The binder covers one face of a bacterial acylphosphatase: a stretch of β-sheet rich in valine, threonine and alanine, bordered by glutamate-bearing loops. It is a minibinder of 88 residues that meets this surface mainly through its second and fourth helices and a loop.

Target sequence: MTNAEQTPDQAEDRAARVVVTGEVQGVSYRESCRRAAESRGVAGWVRNTETGTVEALFVGPGAAVDAMIDWCRTGPPAAEVAGVHVEPSDESAPDAGFTVR

Starting binder: MEEIIREAEEAYERGGKEFYYPKKPLSKQFDLQFKRFKKEAEKLGADEIIKEIEKRIEEAKKAPPEEQKKKYYILFALLAILARLLSQ

The two are predicted to dock like this:
Amino acid sequence: MTNAEQTPDQAEDRAARVVVTGEVQGVSYRESCRRAAESRGVAGWVRNTETGTVEALFVGPGAAVDAMIDWCRTGPPAAEVAGVHVEPSDESAPDAGFTVR
Amino acid sequence: MEEIIREAEEAYERGGKEFYYPKKPLSKQFDLQFKRFKKEAEKLGADEIIKEIEKRIEEAKKAPPEEQKKKYYILFALLAILARLLSQ
């Protein structure tokens, strides 16, 4: 039994690099981000930075990447997001799936 | 630093609809974020960047209220870009 739930291969993947500012560390942001990305089939990674931001790479179908960017604006319940800075990227996901770094 | 500032201003122009209104004042939210940024920047010897940001914070505080929101949004974008560069 296989779960072959895939969109057509004609869609071009899009990559976005995101930095989230605000009260976003220590509030389960990274784990919530991973769960949200996995539920949307978005690959990439998320990490806390030494300067107190959360940085992520999202790679996947454009609509799914846009949905992840929208999710970042809210984050988990305990977060207070001040801003989401989005840069287009030509990076590939380093691994299949989405990782917390 | 002039090129990074221009990038932050362009990001504001592109993403004006994507800014949030945090429950706390923007100045307080930025001060909390900048405090952590400053510690890391000092370790890397980036004192000129710190001084430039501090100058722009003072300009934002002195600006008319209707301009302060834009100035703080540009400051948040600037901080995000710099945080990415410093973490490389």
């Amino acid at each position: 039994m296989t779960n072959a739930e895939q969109t057509p291969d004609q869609a071009e993947d899009r990559a976005a690099r995101v930095v989230v500012t605000g009260e976003v560390q220590g509030v389960s942001y990274r784990e919530s981000c991973r769960r949200a990305a996995e539920s949307r089939g978005v690959a990439g990674w998320v990490r806390n930075t030494e300067t107190g931001t959360v940085e992520a790479l999202f790679v996947g179908p454009g609509a799914a990447v846009d949905a992840m960017i929208d999710w970042c604006r809210t984050g988990p319940p305990a977060a207070e997001v001040a801003g989401v800075h989005v840069e287009p990227s030509d990076e590939s996901a380093p691994d299949a799936g989405f990782t917390v770094r | 630093m002039e090129e990074i500032i221009r990038e932050a201003e362009e990001a504001y122009e592109r993403g004006g609809k994507e800014f949030y209104y945090p429950k706390k004042p923007l100045s307080k939210q930025f001060d909390l974020q900048f405090k952590r940024f400053k510690k890391e920047a000092e370790k890397l010897g980036a004192d000129e960047i710190i001084k430039e940001i501090e100058k722009r914070i003072e300009e934002a505080k002195k600006a008319p209220p209707e301009e302060q929101k834009k100035k703080y949004y540009i400051l948040f974008a600037l901080l995000a870009i710099l945080a990415r560069l410093l973490s490389q």

All structures and binding outcomes here are computational estimates, and none has been measured.

## Mutant 1: R84K

Binder Arg84, on helix 4, forms salt bridges with target Glu55 and Glu87 and lies against the like-charged Arg17. What would you expect R84K to do to binding, if anything?

Prediction: Probably weaken it. The mutant cannot be placed reliably on the target. Lysine keeps the charge, so arginine's reach and branched tip may be what matters.

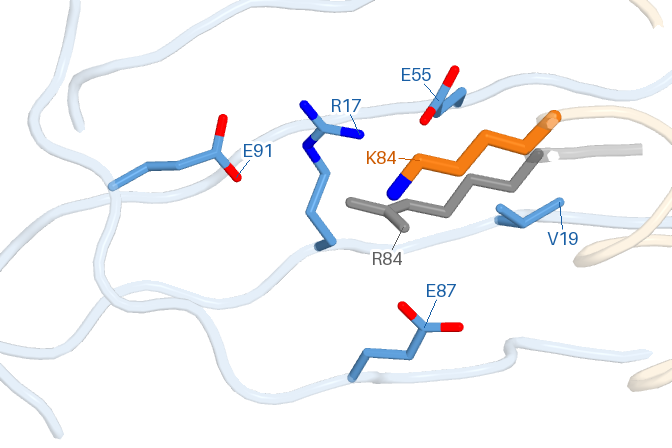
R84K, with the old side chain gray, the new one orange, and target Arg17, Val19, Glu55, Glu87 and Glu91 blue. Only one of the repeated predictions is pictured each time, with dashes for its possible hydrogen bonds; some don't hold up in repeat predictions, and the text doesn't count them.

## Mutant 2: Q29E/E40L

On binder helix 2, Gln29 hydrogen-bonds to target Glu80, while Glu40 rests against target Glu50 and Thr51. Is binding up, down or flat after Q29E/E40L?

Prediction: Down. No dependable complex emerges. Target Glu80 may repel the new glutamate, but either mutation could be responsible.

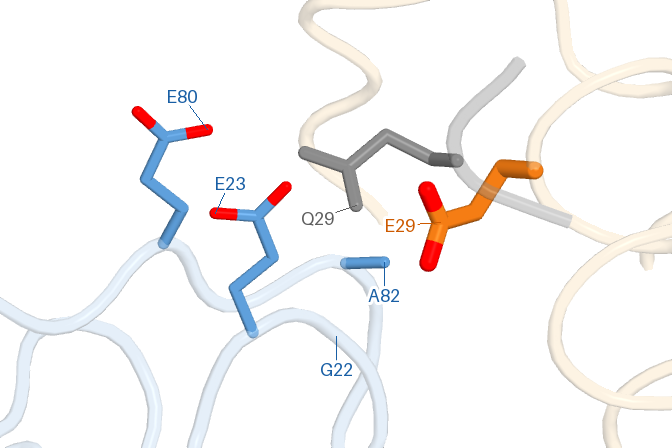
Q29E beside target Gly22, Glu23, Glu80 and Ala82.

## Mutant 3: F76L

Binder Phe76, on helix 4, sits against target Thr21 and Ala82. Does F76L damage binding?

Prediction: It does; binding suffers. The binder's placement becomes uncertain, perhaps because leucine covers these small residues less well than a broad ring.

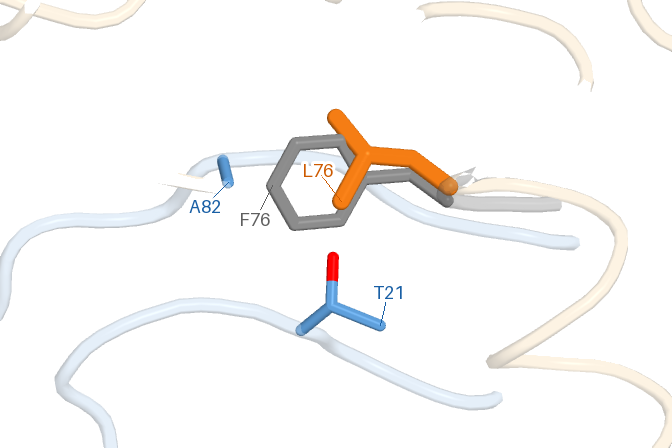
F76L beside target Thr21 and Ala82.

## Mutant 4: Q29L/A83K

Binder Gln29 hydrogen-bonds to target Glu80, and Ala83, on binder helix 4, grazes target Thr51 and Thr53. Does Q29L/A83K represent an improvement in binding?

Prediction: No, a regression. There is no reliable arrangement to inspect. A long, charged lysine may fit poorly beside the threonines, though this pair cannot separate the two effects.

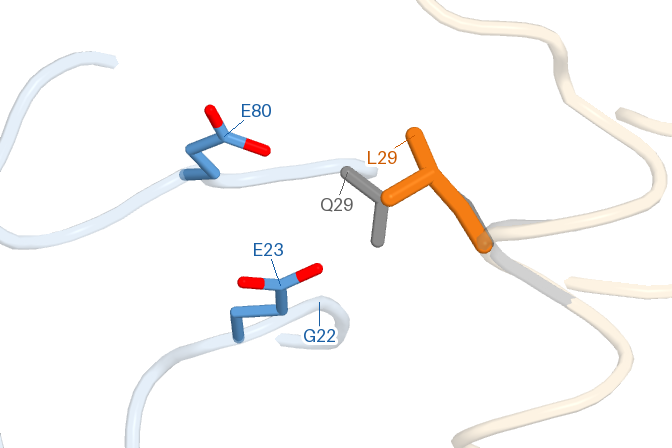
Q29L overlaid on the earlier design's pose, near target Gly22, Glu23 and Glu80.

## Mutant 5: R36L/A83T

Binder Arg36, on helix 2, hydrogen-bonds to target Gln25 and touches Gly52; binder Ala83 hardly reaches target Thr51 and Thr53. How would you expect R36L/A83T to affect binding?

Prediction: Probably strengthen it. Leu36 now lies against target Thr51, while Thr83 touches target Thr49 and hydrogen-bonds to Thr51. Both plausibly suit threonines, which offer a methyl and a hydroxyl, but neither can be credited alone. Both carry forward in the best design so far.

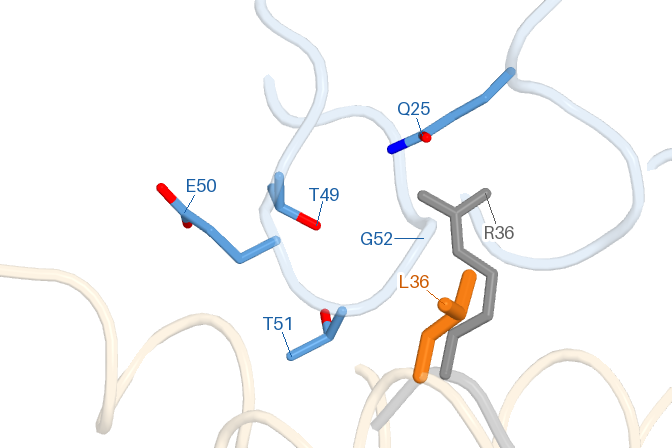
R36L among target Gln25, Thr49, Glu50, Thr51 and Gly52.

## Mutant 6: K24P/A80E

Binder loop residue Lys24 makes a salt bridge with target Glu23 and, through its backbone, a hydrogen bond to Glu80. Ala80, on binder helix 4, nestles against target Val19 and His85. Up, down or flat: binding after K24P/A80E?

Prediction: Sharply down. No trustworthy complex is found. Proline lacks both the charge and a backbone NH, and glutamate may crowd alanine's niche; either could account for the loss.

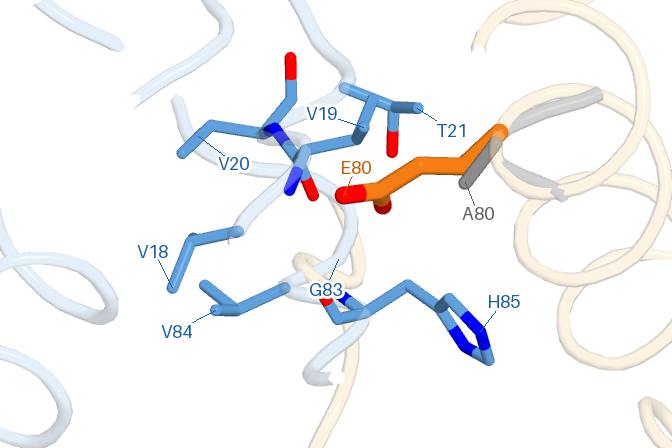
A80E overlaid on the earlier design's pose, near target Val19, Thr21 and His85.

## Mutant 7: F19Q

Phe19, in the binder's loop, has no consistent contact with the target at this stage. Does F19Q damage binding?

Prediction: It doesn't; binding is about the same. Gln19 only brushes target Arg73, so presumably little is gained or lost. Phe19 stays.

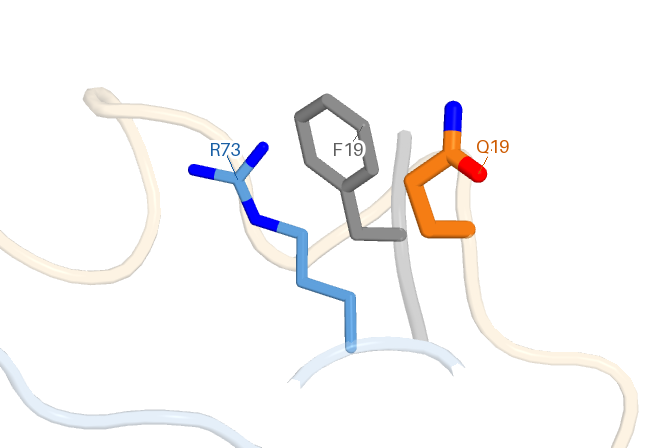
F19Q beside target Arg73.

## Mutant 8: Y20R

Binder Tyr20, next along the loop, makes faint contact with target Ala82. Is Y20R an improvement in binding?

Prediction: Yes, an improvement. Arg20 only skims target Thr74 and Val81, so the contacts do not explain the gain. Y20R joins the best design so far.

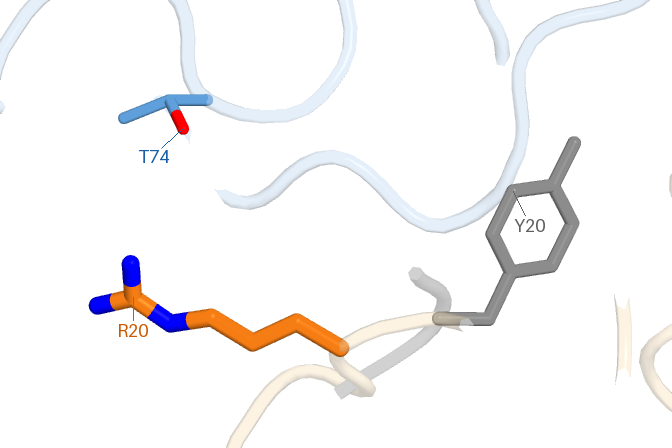
Y20R near target Thr74, with the old binder overlaid on the new pose.

## Mutant 9: R84K

In this updated binder, Arg84 still pairs with target Glu55 and Glu87 and leans on Arg17 and Val19. What would you expect R84K to do to binding here?

Prediction: Probably weaken it greatly. Again the complex is poorly defined, suggesting that positive charge alone cannot hold both glutamates.

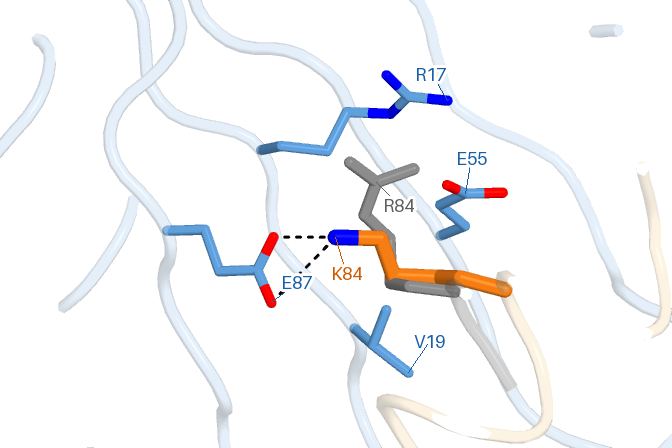
R84K among target Arg17, Val19, Glu55 and Glu87.

## Mutant 10: Q33L

Binder Gln33, on helix 2, touches target Thr21 and hydrogen-bonds to the backbone of Gly22, Thr51 and Gly52. Does binding go up, go down or stay flat after Q33L?

Prediction: Far down. The binder finds no convincing position. Leucine's side chain cannot form hydrogen bonds, so it likely leaves those backbone groups without a partner.

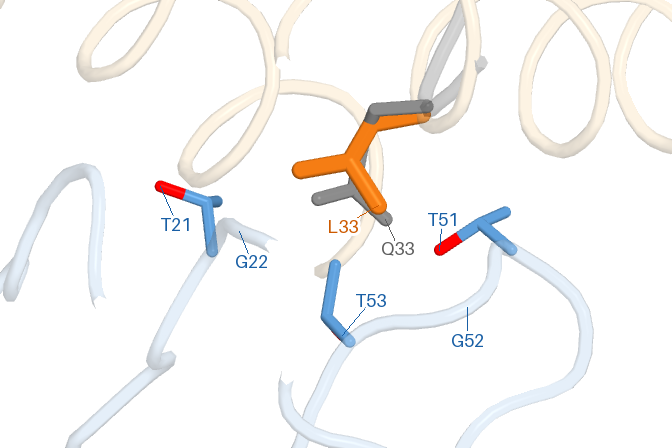
Q33L overlaid on the earlier design's pose, near target Thr21, Gly22, Thr51, Gly52 and Thr53.

## Mutant 11: E40N

Binder Glu40 lies against target Thr51 and the like-charged Glu50. Does E40N harm binding?

Prediction: It does; binding suffers badly. The mutant has no reliable placement, and the contacts do not explain why removing an apparent repulsion costs so much. Asparagine may be too short to keep the packing.

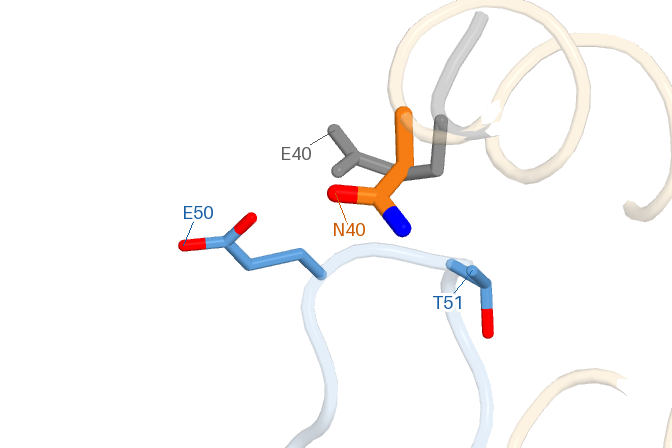
E40N beside target Glu50 and Thr51.

## Mutant 12: Q29E

Binder Gln29 now hydrogen-bonds to target Glu23 and the backbone of Glu80. Does Q29E alone improve binding?

Prediction: No, a large regression. No clear binding arrangement remains. Glutamate keeps roughly the same shape, so the likely trouble is its negative charge between two acidic target loops.

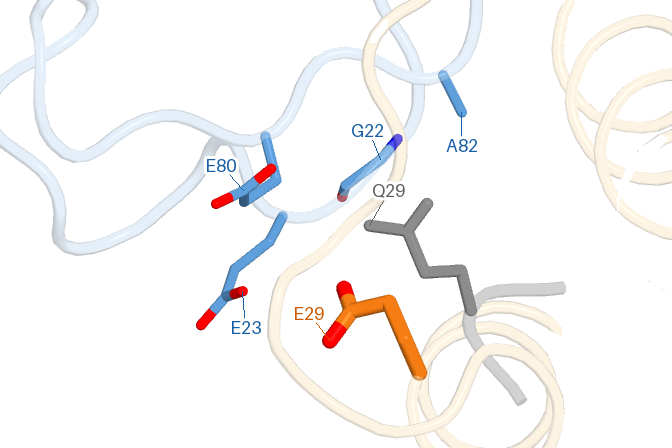
Q29E near target Gly22, Glu23, Glu80 and Ala82.

## Mutant 13: R84Y

Binder Arg84 bridges target Glu55 and Glu87 while touching Arg17 and Val19. What, if anything, should R84Y do to binding?

Prediction: Probably weaken it. Tyr84 rests against target Arg17 and Glu87, but its neutral ring apparently cannot make up for the lost salt bridges.

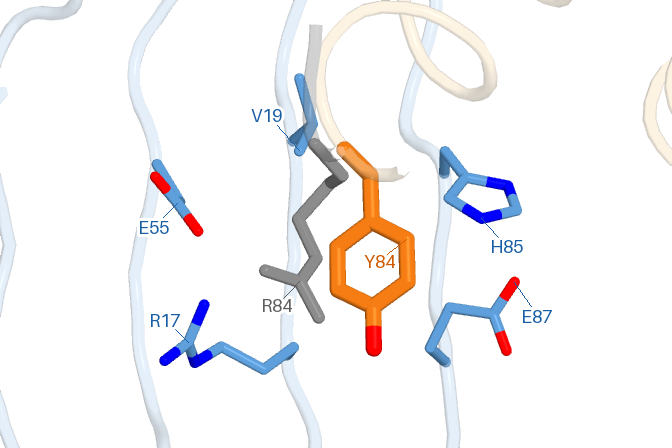
R84Y among target Arg17, Val19, Glu55, His85 and Glu87.

## Mutant 14: P22A/F37W

Binder loop residue Pro22 contacts target Ala82, and Phe37, on binder helix 2, contacts target Thr51. Up, down or flat: binding after P22A/F37W?

Prediction: Steeply down. Ala22 only grazes target Val81, while Trp37 still meets target Thr51. A looser loop, an oversized ring or both could be the cause.

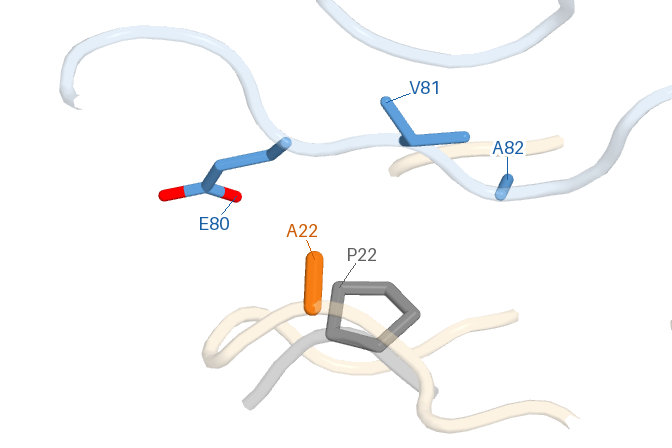
P22A beside target Glu80, Val81 and Ala82.

## Mutant 15: F76L

In the best design so far, Phe76 still covers target Thr21 and Ala82. Does F76L damage binding in this setting?

Prediction: It does, severely. The complex is again uncertain, which supports the idea that this patch needs a wide, flat side chain.

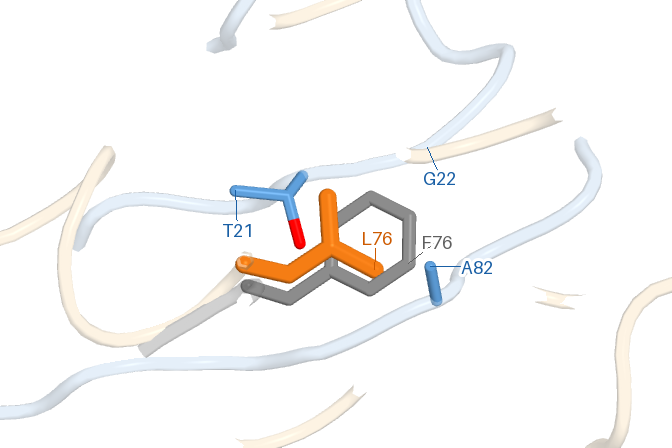
F76L near target Thr21, Gly22 and Ala82.

## Mutant 16: Q29L

Binder Gln29 holds its hydrogen bonds to target Glu23 and the Glu80 backbone. Does Q29L by itself represent an improvement in binding?

Prediction: Yes, a large improvement. Leu29 settles against target Glu23. Binder Pro22, Lys24 and Gln33 gain packing with target Val81, Glu80 and Gly22, respectively, although Gln33 loses its hydrogen bond to the target's Thr51 backbone.

An uncharged, hydrophobic side chain may let this region fit more snugly, outweighing the lost hydrogen bonds. That casts suspicion on A83K in mutant 4, though the rest of the binder has also changed since. Q29L is carried forward.

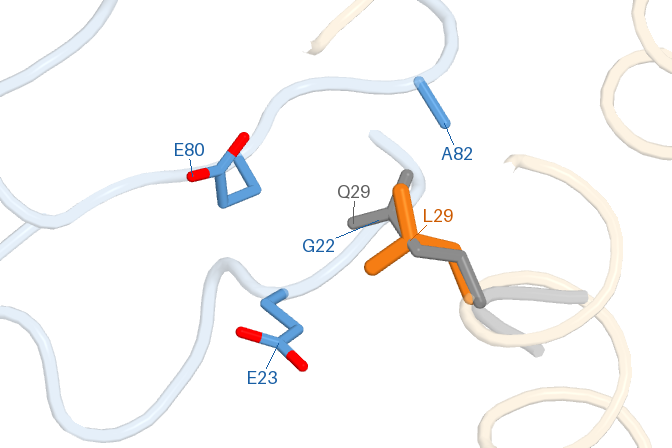
Q29L beside target Gly22, Glu23, Glu80 and Ala82.

## Mutant 17: P22Q

Binder Pro22 now lies along target Glu80, Val81 and Ala82. What would you expect P22Q to do to binding?

Prediction: Probably weaken it greatly. The mutant cannot be positioned with confidence. Proline's compact, rigid ring may both shape the loop and supply packing that glutamine cannot.

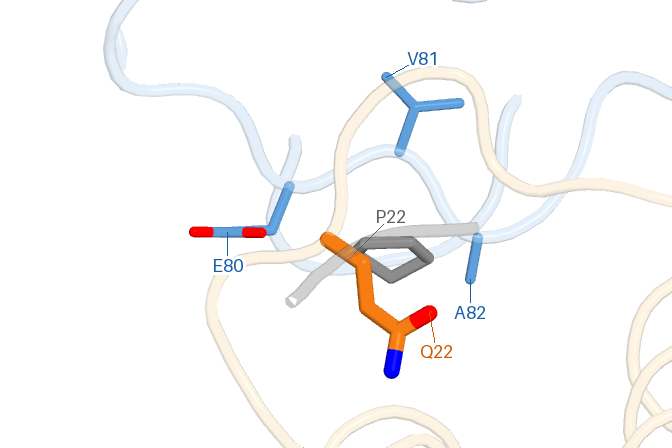
P22Q overlaid on the earlier design's pose, near target Glu80, Val81 and Ala82.

## What this target wants

The best design overall is mutant 16, carrying Y20R/Q29L/R36L/A83T. Its interface is confidently modelled, and it is predicted to bind far better than the starting binder.

Final binder: MEEIIREAEEAYERGGKEFRYPKKPLSKLFDLQFKLFKKEAEKLGADEIIKEIEKRIEEAKKAPPEEQKKKYYILFALLAILTRLLSQ

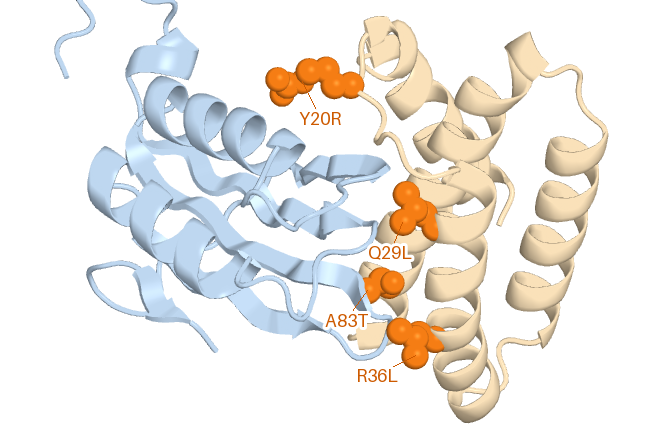
The final complex, with the target pale blue, the binder pale orange and side chains that differ from the start as orange spheres.

On binder helix 4, the predictions favor arginine at 84 to span target Glu55 and Glu87, and phenylalanine at 76 over target Thr21 and Ala82. On helix 2, they favor glutamine at 33 to hydrogen-bond with the target backbone, leucine at 29 against target Glu23, and glutamate over asparagine at 40. In the binder's loop, they favor proline at 22 and arginine at 20, which hydrogen-bonds to target Thr74 in the final model.

Binder Leu36 and Thr83 are favored as a pair around target Thr51. The case for keeping binder Lys24, Phe37 and a small Ala80 also rests only on paired mutations.

The predictions argue against a negative charge at binder position 29, leucine at 33 or 76, lysine or tyrosine at 84, and giving up proline at 22.